# Pairing a minibinder with a strand of a DUF3010 protein

An exposed β-strand poses a particular chemical problem. Its backbone can hydrogen-bond to water, so a binder must replace that water with well-aligned partners while fitting its side chains to the surrounding surface. Here the strand belongs to a DUF3010 domain-containing protein from Gammaproteobacteria, and its partner is a 68-residue minibinder. Every structure and effect described comes from computational prediction, not measurement.

Target sequence: MRVCGVEIKGDDAIISLVALENNLYDIPHLRVPKISLTKGAEAEHIQKFQFAIKKLVEDYKIDAIVIKERATKGKFSGGSQGFKMEAAIQLIDGLQVELVRSNIINEKLKKAQVTIDFRDTGLKQFQQNAFETAFTFFNP

Starting binder: GEPIYTLVFEKDGRTRIEPIPASQLAAWIRQARRRLGVEITPSFDENGDFSPETLEVLKRVVLDIINQ

Co-folded model of the target and the binder:
Amino acid sequence: MRVCGVEIKGDDAIISLVALENNLYDIPHLRVPKISLTKGAEAEHIQKFQFAIKKLVEDYKIDAIVIKERATKGKFSGGSQGFKMEAAIQLIDGLQVELVRSNIINEKLKKAQVTIDFRDTGLKQFQQNAFETAFTFFNP
Amino acid sequence: GEPIYTLVFEKDGRTRIEPIPASQLAAWIRQARRRLGVEITPSFDENGDFSPETLEVLKRVVLDIINQ
């Protein structure tokens, strides 16, 4: 089972890839672990962002994307880029996409029977939230 | 809870992590014998982590499983 965790921050979808098979966690290290949405109102920007996500899904054979839901639904001020990125990902056909609230992520991490120290992952520090979001997929 | 020992190995631009609960260590020893023909008595360093010798054998078991 291969999962992509996403934290949307500013203009960036920060990414962590986590796979689990036979009790083994496999964590690929991307050279550039984020995909950005170009500022502006042009539909082309959203299309390019979505295409980059689709290519990531294809290249890494991702089964599901789990997005850390931003704290405020329906907020448009300062958050329009985030809504566009969420929607672009959710609209990808044939892909399991889930949004997870931060309090649910925190509860699942706290209750997990198996814990992983983020420092052991070799991921960049700014990927921690994306990693934790992906990890909750394996700790329902 | 139960102590969990962690195999961490990093290669080829990825990290692999195998969490091993203390209760499952005997099963891992049996797999080392079955898969590799190796008898192992687990040993630990001063921090309670697997010794290099133990870690190497357990890593070989994991790699054998994932290469099946």

The binder's second strand runs along target strand L24–P28, with binder G13, T15 and I17 making backbone hydrogen bonds to target H29, I27 and Y25, respectively. Alongside lie the target's Q113–I116 loop and its helical residues D120 and T121. Each variant is made from, and compared with, the working design, meaning the best so far. Residues belong to the binder unless marked as the target's.

## The paired strands and the binder's helices

I4V shortens a first-strand residue that only grazes target Q113 and V114. Predicted binding stays put, and the substitution is not kept. Valine still brushes target Q113, and the missing methyl group probably contributes little.

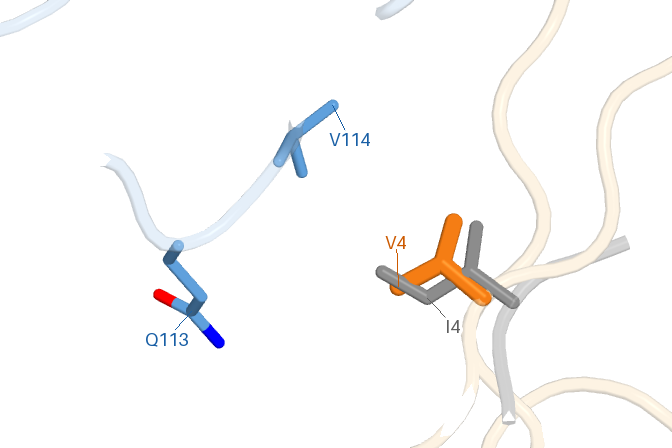
I4V beside target Q113 and V114, with the old side chain gray, the new one orange and target residues blue. Throughout, dashed lines are the polar contacts of just the one model drawn; the text follows the consensus of the predictions, so the two can differ.

I29A trims a first-helix residue that has no lasting contact with the target. The calculation suggests better binding, and this becomes the working design. Alanine makes no steady contact either, so the contacts do not explain the gain.

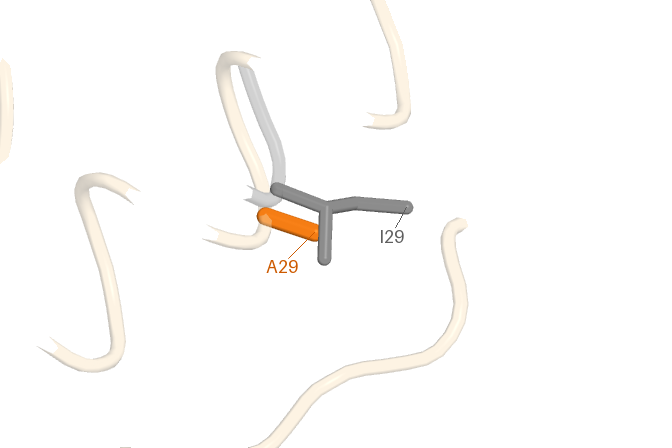
I29A, with no target residue near enough to draw.

I17W/E18R changes two second-strand neighbors: I17 rests against target I116, while E18 hydrogen-bonds to target N23 and touches target L24. The pair makes predicted binding far weaker and is dropped. W17 keeps its backbone bond and touches target Y25, I27, I116, D120 and T121, and R18 bonds to the backbone of target N23. However, V8 loses target D120, and E10 and G13 lose target H29. Added bulk may pry the far end of the pairing loose.

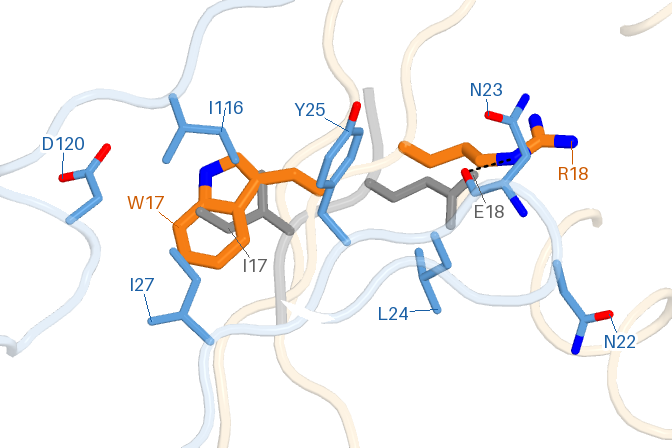
I17W/E18R among target N23, L24, Y25, I27, I116 and D120.

I17Y/I66W puts aromatic rings at the contact with target I116 and at a second-helix position that skims target L24. Expected binding falls steeply. The binder cannot be placed reliably on the target, so no contacts are available to separate the two effects.

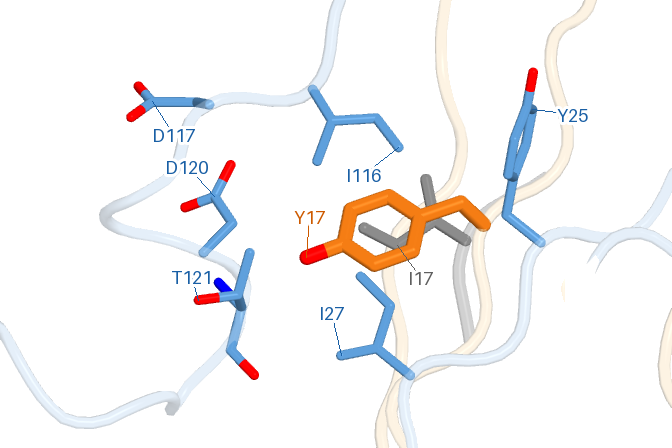
I17Y near target Y25, I27, I116, D120 and T121.

L58F enlarges a second-helix residue with no steady target contact. Modelling suggests better binding, and F58 joins A29 in the working design. The ring has no steady target partner either, while E18 trades its hydrogen bond to target N23 for packing and P19 loses its bond to that residue. These shifts do not explain the gain, which might come from packing within the binder.

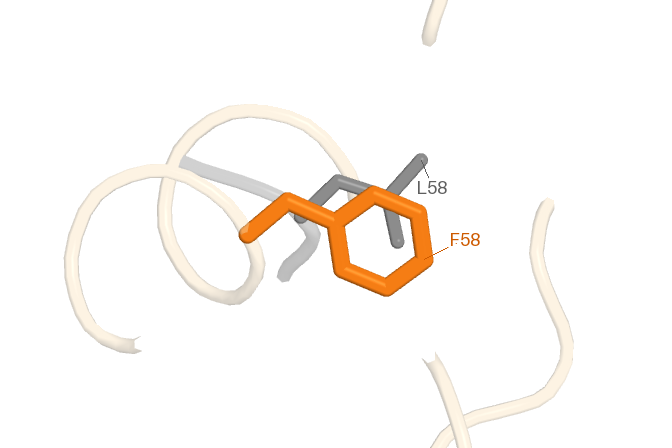
L58F, with no target residue near enough to draw.

## The flanks at target H29 and N23

R14L/T15R replaces two well-connected residues. R14 lies against target D26 and P28 and forms a salt bridge with the aspartate, while T15 hydrogen-bonds to target H29 and the backbone of target T121. Together the substitutions make computed binding much weaker. L14 keeps the packing without the salt bridge. R15 keeps the strand pairing but exchanges threonine's other hydrogen bonds for one to the backbone of target D120, and E10 leaves target H29. Lost polar contacts are a plausible cause, though neither substitution is tested alone.

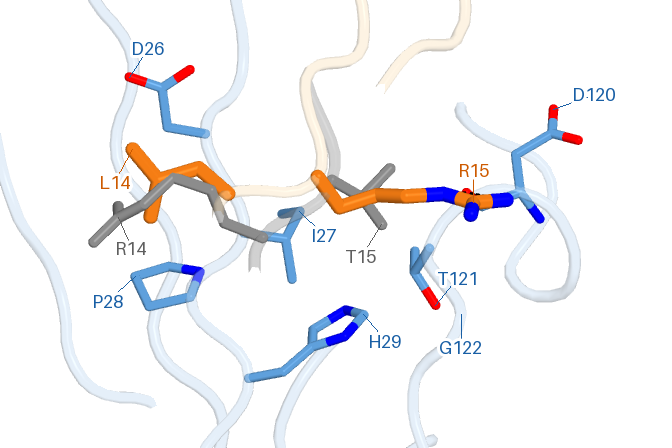
R14L/T15R with target D26, P28, H29, D120 and T121.

E10R reverses the charge of a first-strand residue lying against target H29. Predicted binding goes down, so E10 stays. Arginine only brushes target H29 and R119–G122, and a new contact between I4 and target V114 does not compensate. Glutamate may better suit a patch bordered by histidine and arginine.

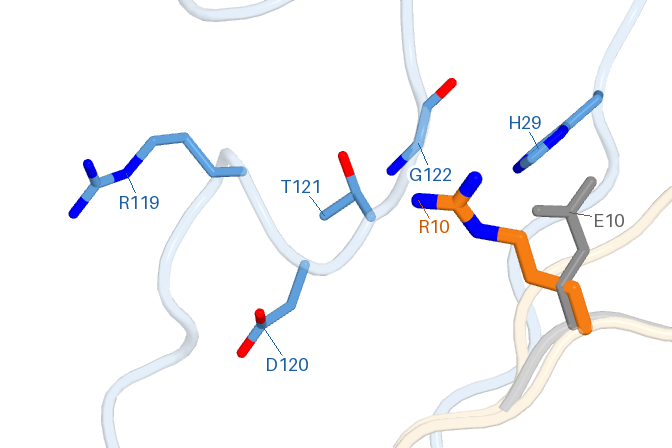
E10R near target H29 and R119–G122.

E18A/D64S removes two acids, one touching target N23 and one on the second helix without steady target contact. The prediction suggests unchanged binding, and the variant is set aside. A18 grazes target N23 and L24, and S64 has no steady partner on the target. P19 regains its hydrogen bond to target N23 while R16 loses a salt bridge to target D26, changes that may offset each other.

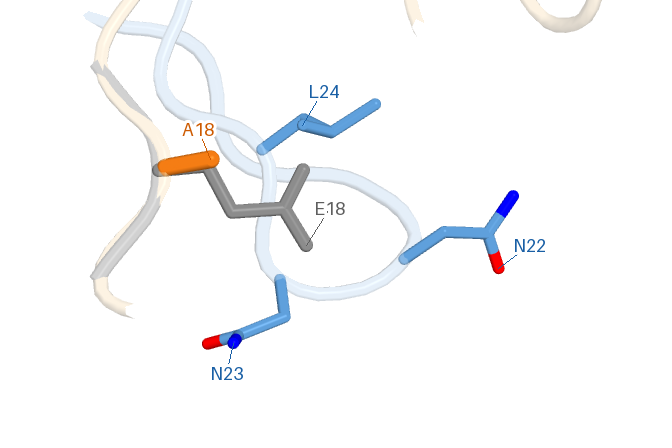
E18A beside target N22, N23 and L24.

T6L/E18A again trims the contact with target N23, and also replaces a first-strand threonine that has no steady target contact. This makes predicted binding stronger, and both substitutions enter the working design. L6 now reaches target I116, while A18 skims target N23 and L24 and R16 again loses its salt bridge. Covering more hydrophobic surface is a reasonable explanation, although T6L is never tested by itself.

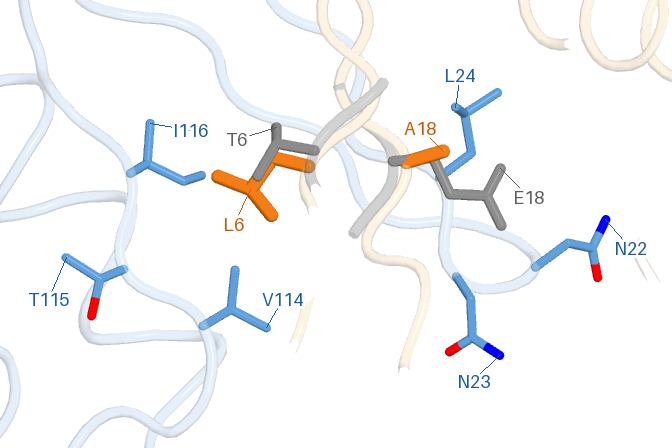
T6L/E18A with target N23, L24 and V114–I116.

G13L adds a side chain to the loop residue whose backbone bonds to target H29. Modelled binding holds level, and glycine stays. Leucine makes the same bond and adds no contact, suggesting that this position works mainly through its backbone.

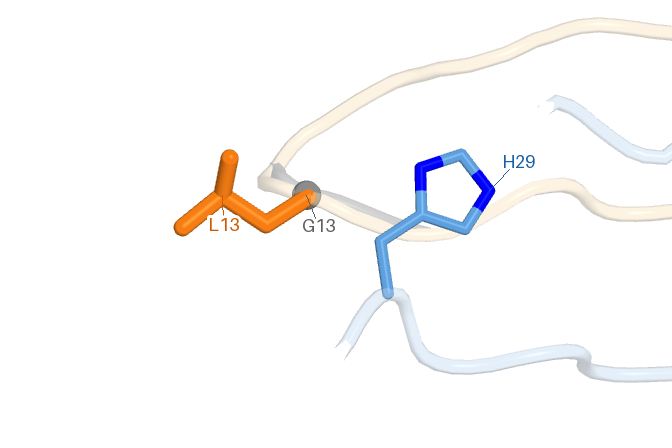
G13L beside target H29.

K11E/A18V changes a first-strand lysine without steady target contact and the alanine that skims target N23 and L24. The calculation points to unchanged binding, so neither is kept. V18 settles against target L24 and E11 finds no steady partner. The added packing brings no evident net benefit.

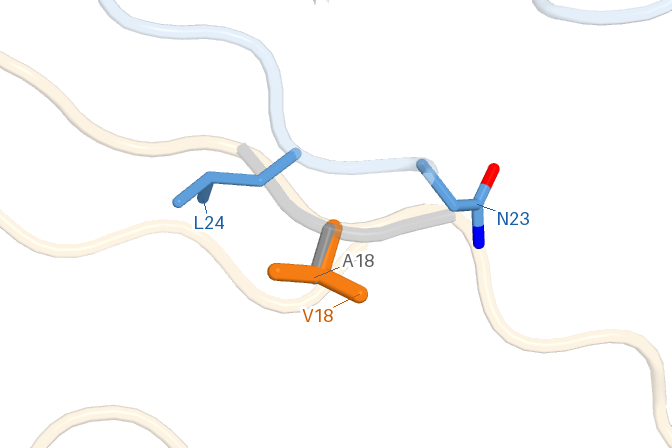
A18V beside target N23 and L24.

G13S/A18F alters the backbone partner of target H29 and that same lightly touching alanine. It makes expected binding far weaker. S13 keeps the backbone bond, F18 presses on target N23 and L24, and R16 gains contact with target D26, but V62 loses target L24. The ring may crowd the second helix away, though a cost from serine cannot be excluded.

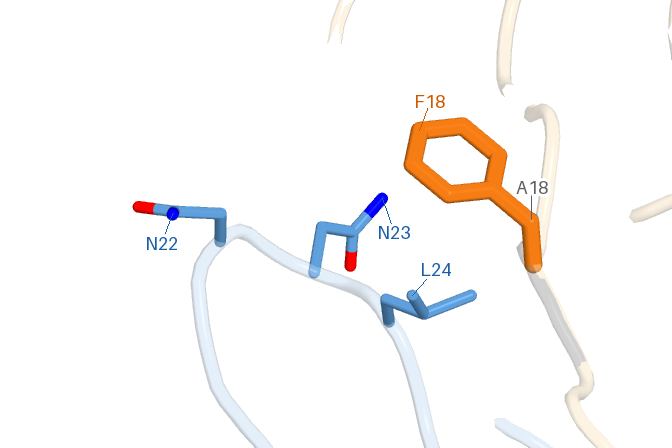
A18F beside target N22, N23 and L24.

## Around target I116 and D26

I17F/A18F places rings where I17 meets target I116 and A18 grazes target N23 and L24. Predicted binding drops sharply. Yet F17 keeps its backbone bond and touches target Y25, I27, I116, D120 and T121, F18 lies against target N23 and L24, and R16 regains its salt bridge to target D26. The contacts do not explain the loss, a reminder that touching more residues need not mean fitting better.

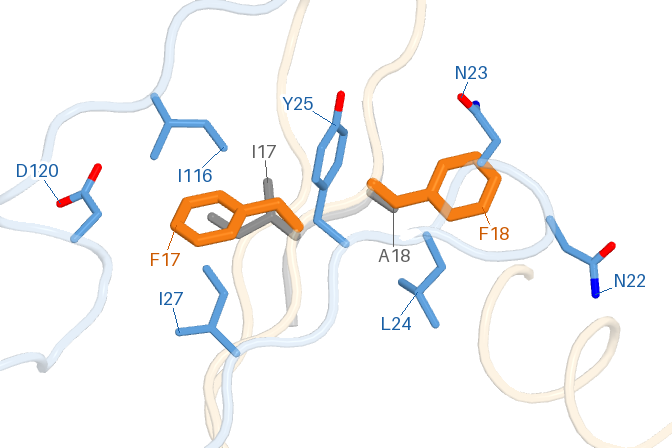
I17F/A18F among target N23, L24, Y25, I27, I116 and D120.

L6Y replaces the leucine resting on target I116. Modelling suggests much the same binding, and L6 stays. Tyrosine instead lies against target T115 and hydrogen-bonds to its backbone, apparently an equivalent way to engage this loop.

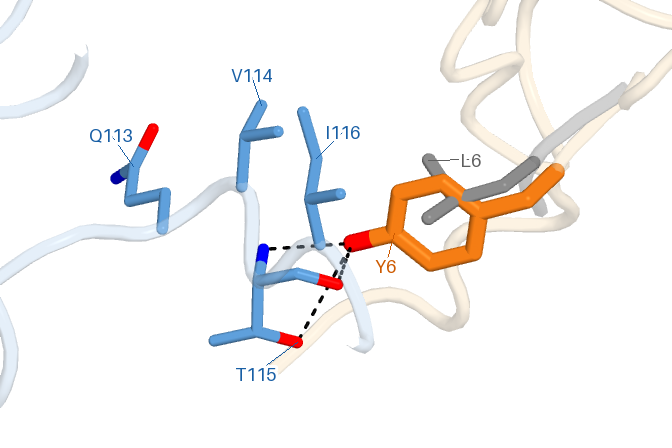
L6Y beside target Q113–I116.

I17Y, now alone, changes the residue that pairs with target Y25 and touches target I116. It makes computed binding far weaker, and no reliable bound arrangement emerges. This isolates position 17. Its space between the target's strand, loop and helix probably suits a compact, β-branched side chain better than a ring.

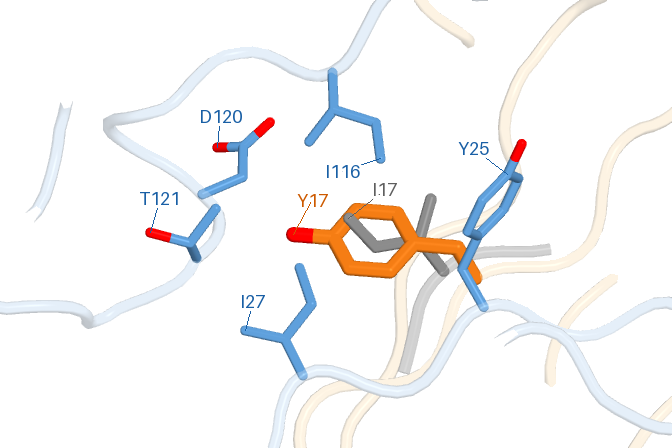
I17Y among target Y25, I27, I116, D120 and T121.

I17R/I66V puts a charge at the contact with target I116 and shortens the helix residue resting on target L24. Predicted binding goes far down, with no dependable placement of the binder. A long, charged side chain would plausibly fit this largely hydrophobic spot poorly, but I66V may contribute too.

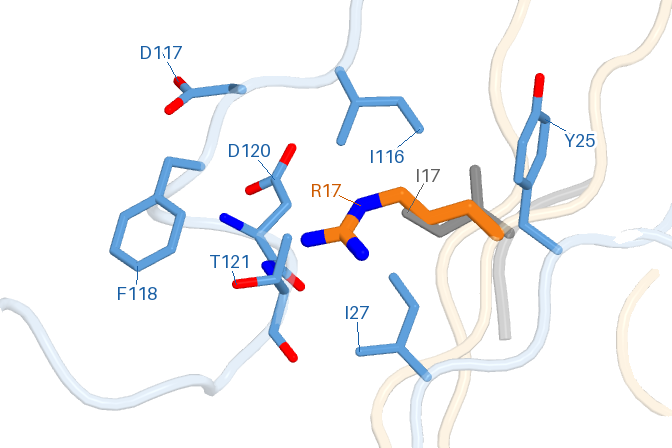
I17R, laid onto the earlier design's pose, near target Y25, I27, I116, F118 and D120.

R60E reverses a second-helix charge that has no lasting target contact. The prediction suggests unchanged binding, and R60 stays. Glutamate also finds no steady partner, so charge here probably matters little to the interface.

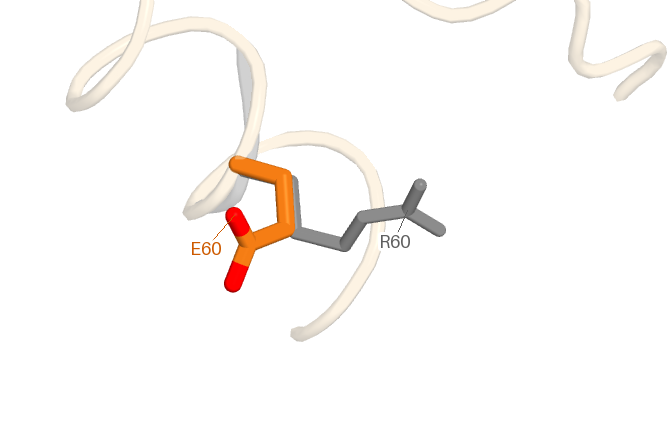
R60E, with no target residue near enough to draw.

R14K/A18E swaps the arginine on target D26 and P28 for lysine, and restores glutamate where alanine skims target N23 and L24. The pair makes predicted binding much weaker and leaves the binder's placement uncertain. Lysine may fail to reproduce the contacts of arginine's broad, flat tip. Earlier working designs accommodate E18, which fits that reading, but R14K is not tested alone.

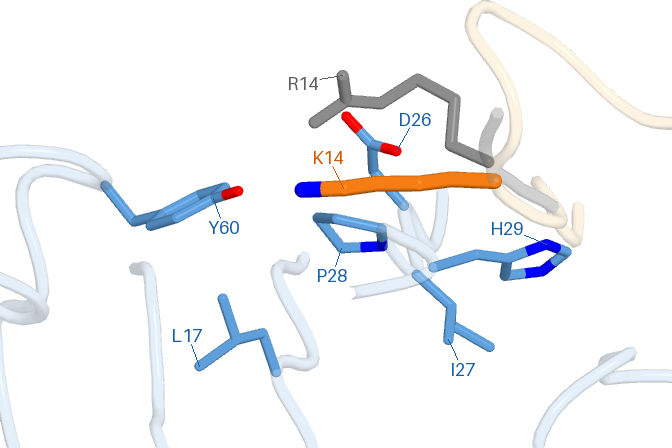
R14K, laid onto the earlier design's pose, near target D26–H29 and Y60.

## The whole interface

The best design of the series carries T6L/E18A/I29A/L58F. It is predicted to bind far better than the start, with a confidently modelled interface.

Final binder: GEPIYLLVFEKDGRTRIAPIPASQLAAWARQARRRLGVEITPSFDENGDFSPETLEVFKRVVLDIINQ

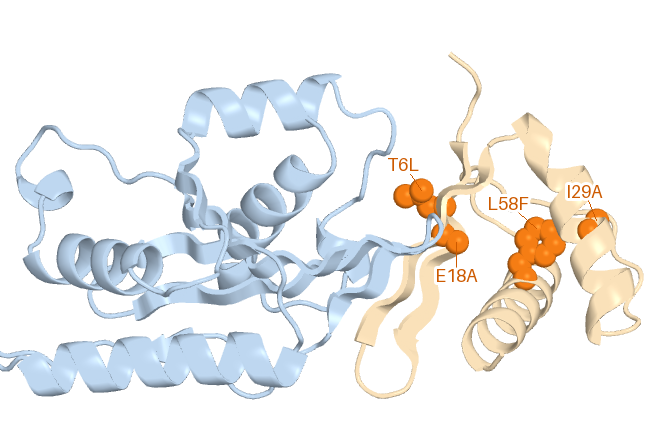
The final complex, with the target pale blue, the binder pale orange and side chains that differ from the start as orange spheres.

The predictions favor a binder whose backbone pairs with target H29, I27 and Y25 through positions 13, 15 and 17. They favor arginine at 14 for target D26, threonine at 15 for target H29 and T121, and glutamate at 10 beside target H29. Hydrophobic side chains surround this pairing: I17 and L6 on target I116, P19 on target Y25 and V114, V8 against target D120, and V62 and I66 on target L24. Tyrosine serves about as well at 6, and alanine or valine suits 18. A29 and F58 are also favored, despite having no steady target contact.

The predictions argue most directly against tyrosine at 17 and arginine at 10. Every other variant with a ring or arginine at 17, phenylalanine at 18, or a replacement for R14 or T15 also fares far worse, although each carries two substitutions. Along the paired strand, the modelled preference is for preserving the polar contacts and avoiding extra bulk.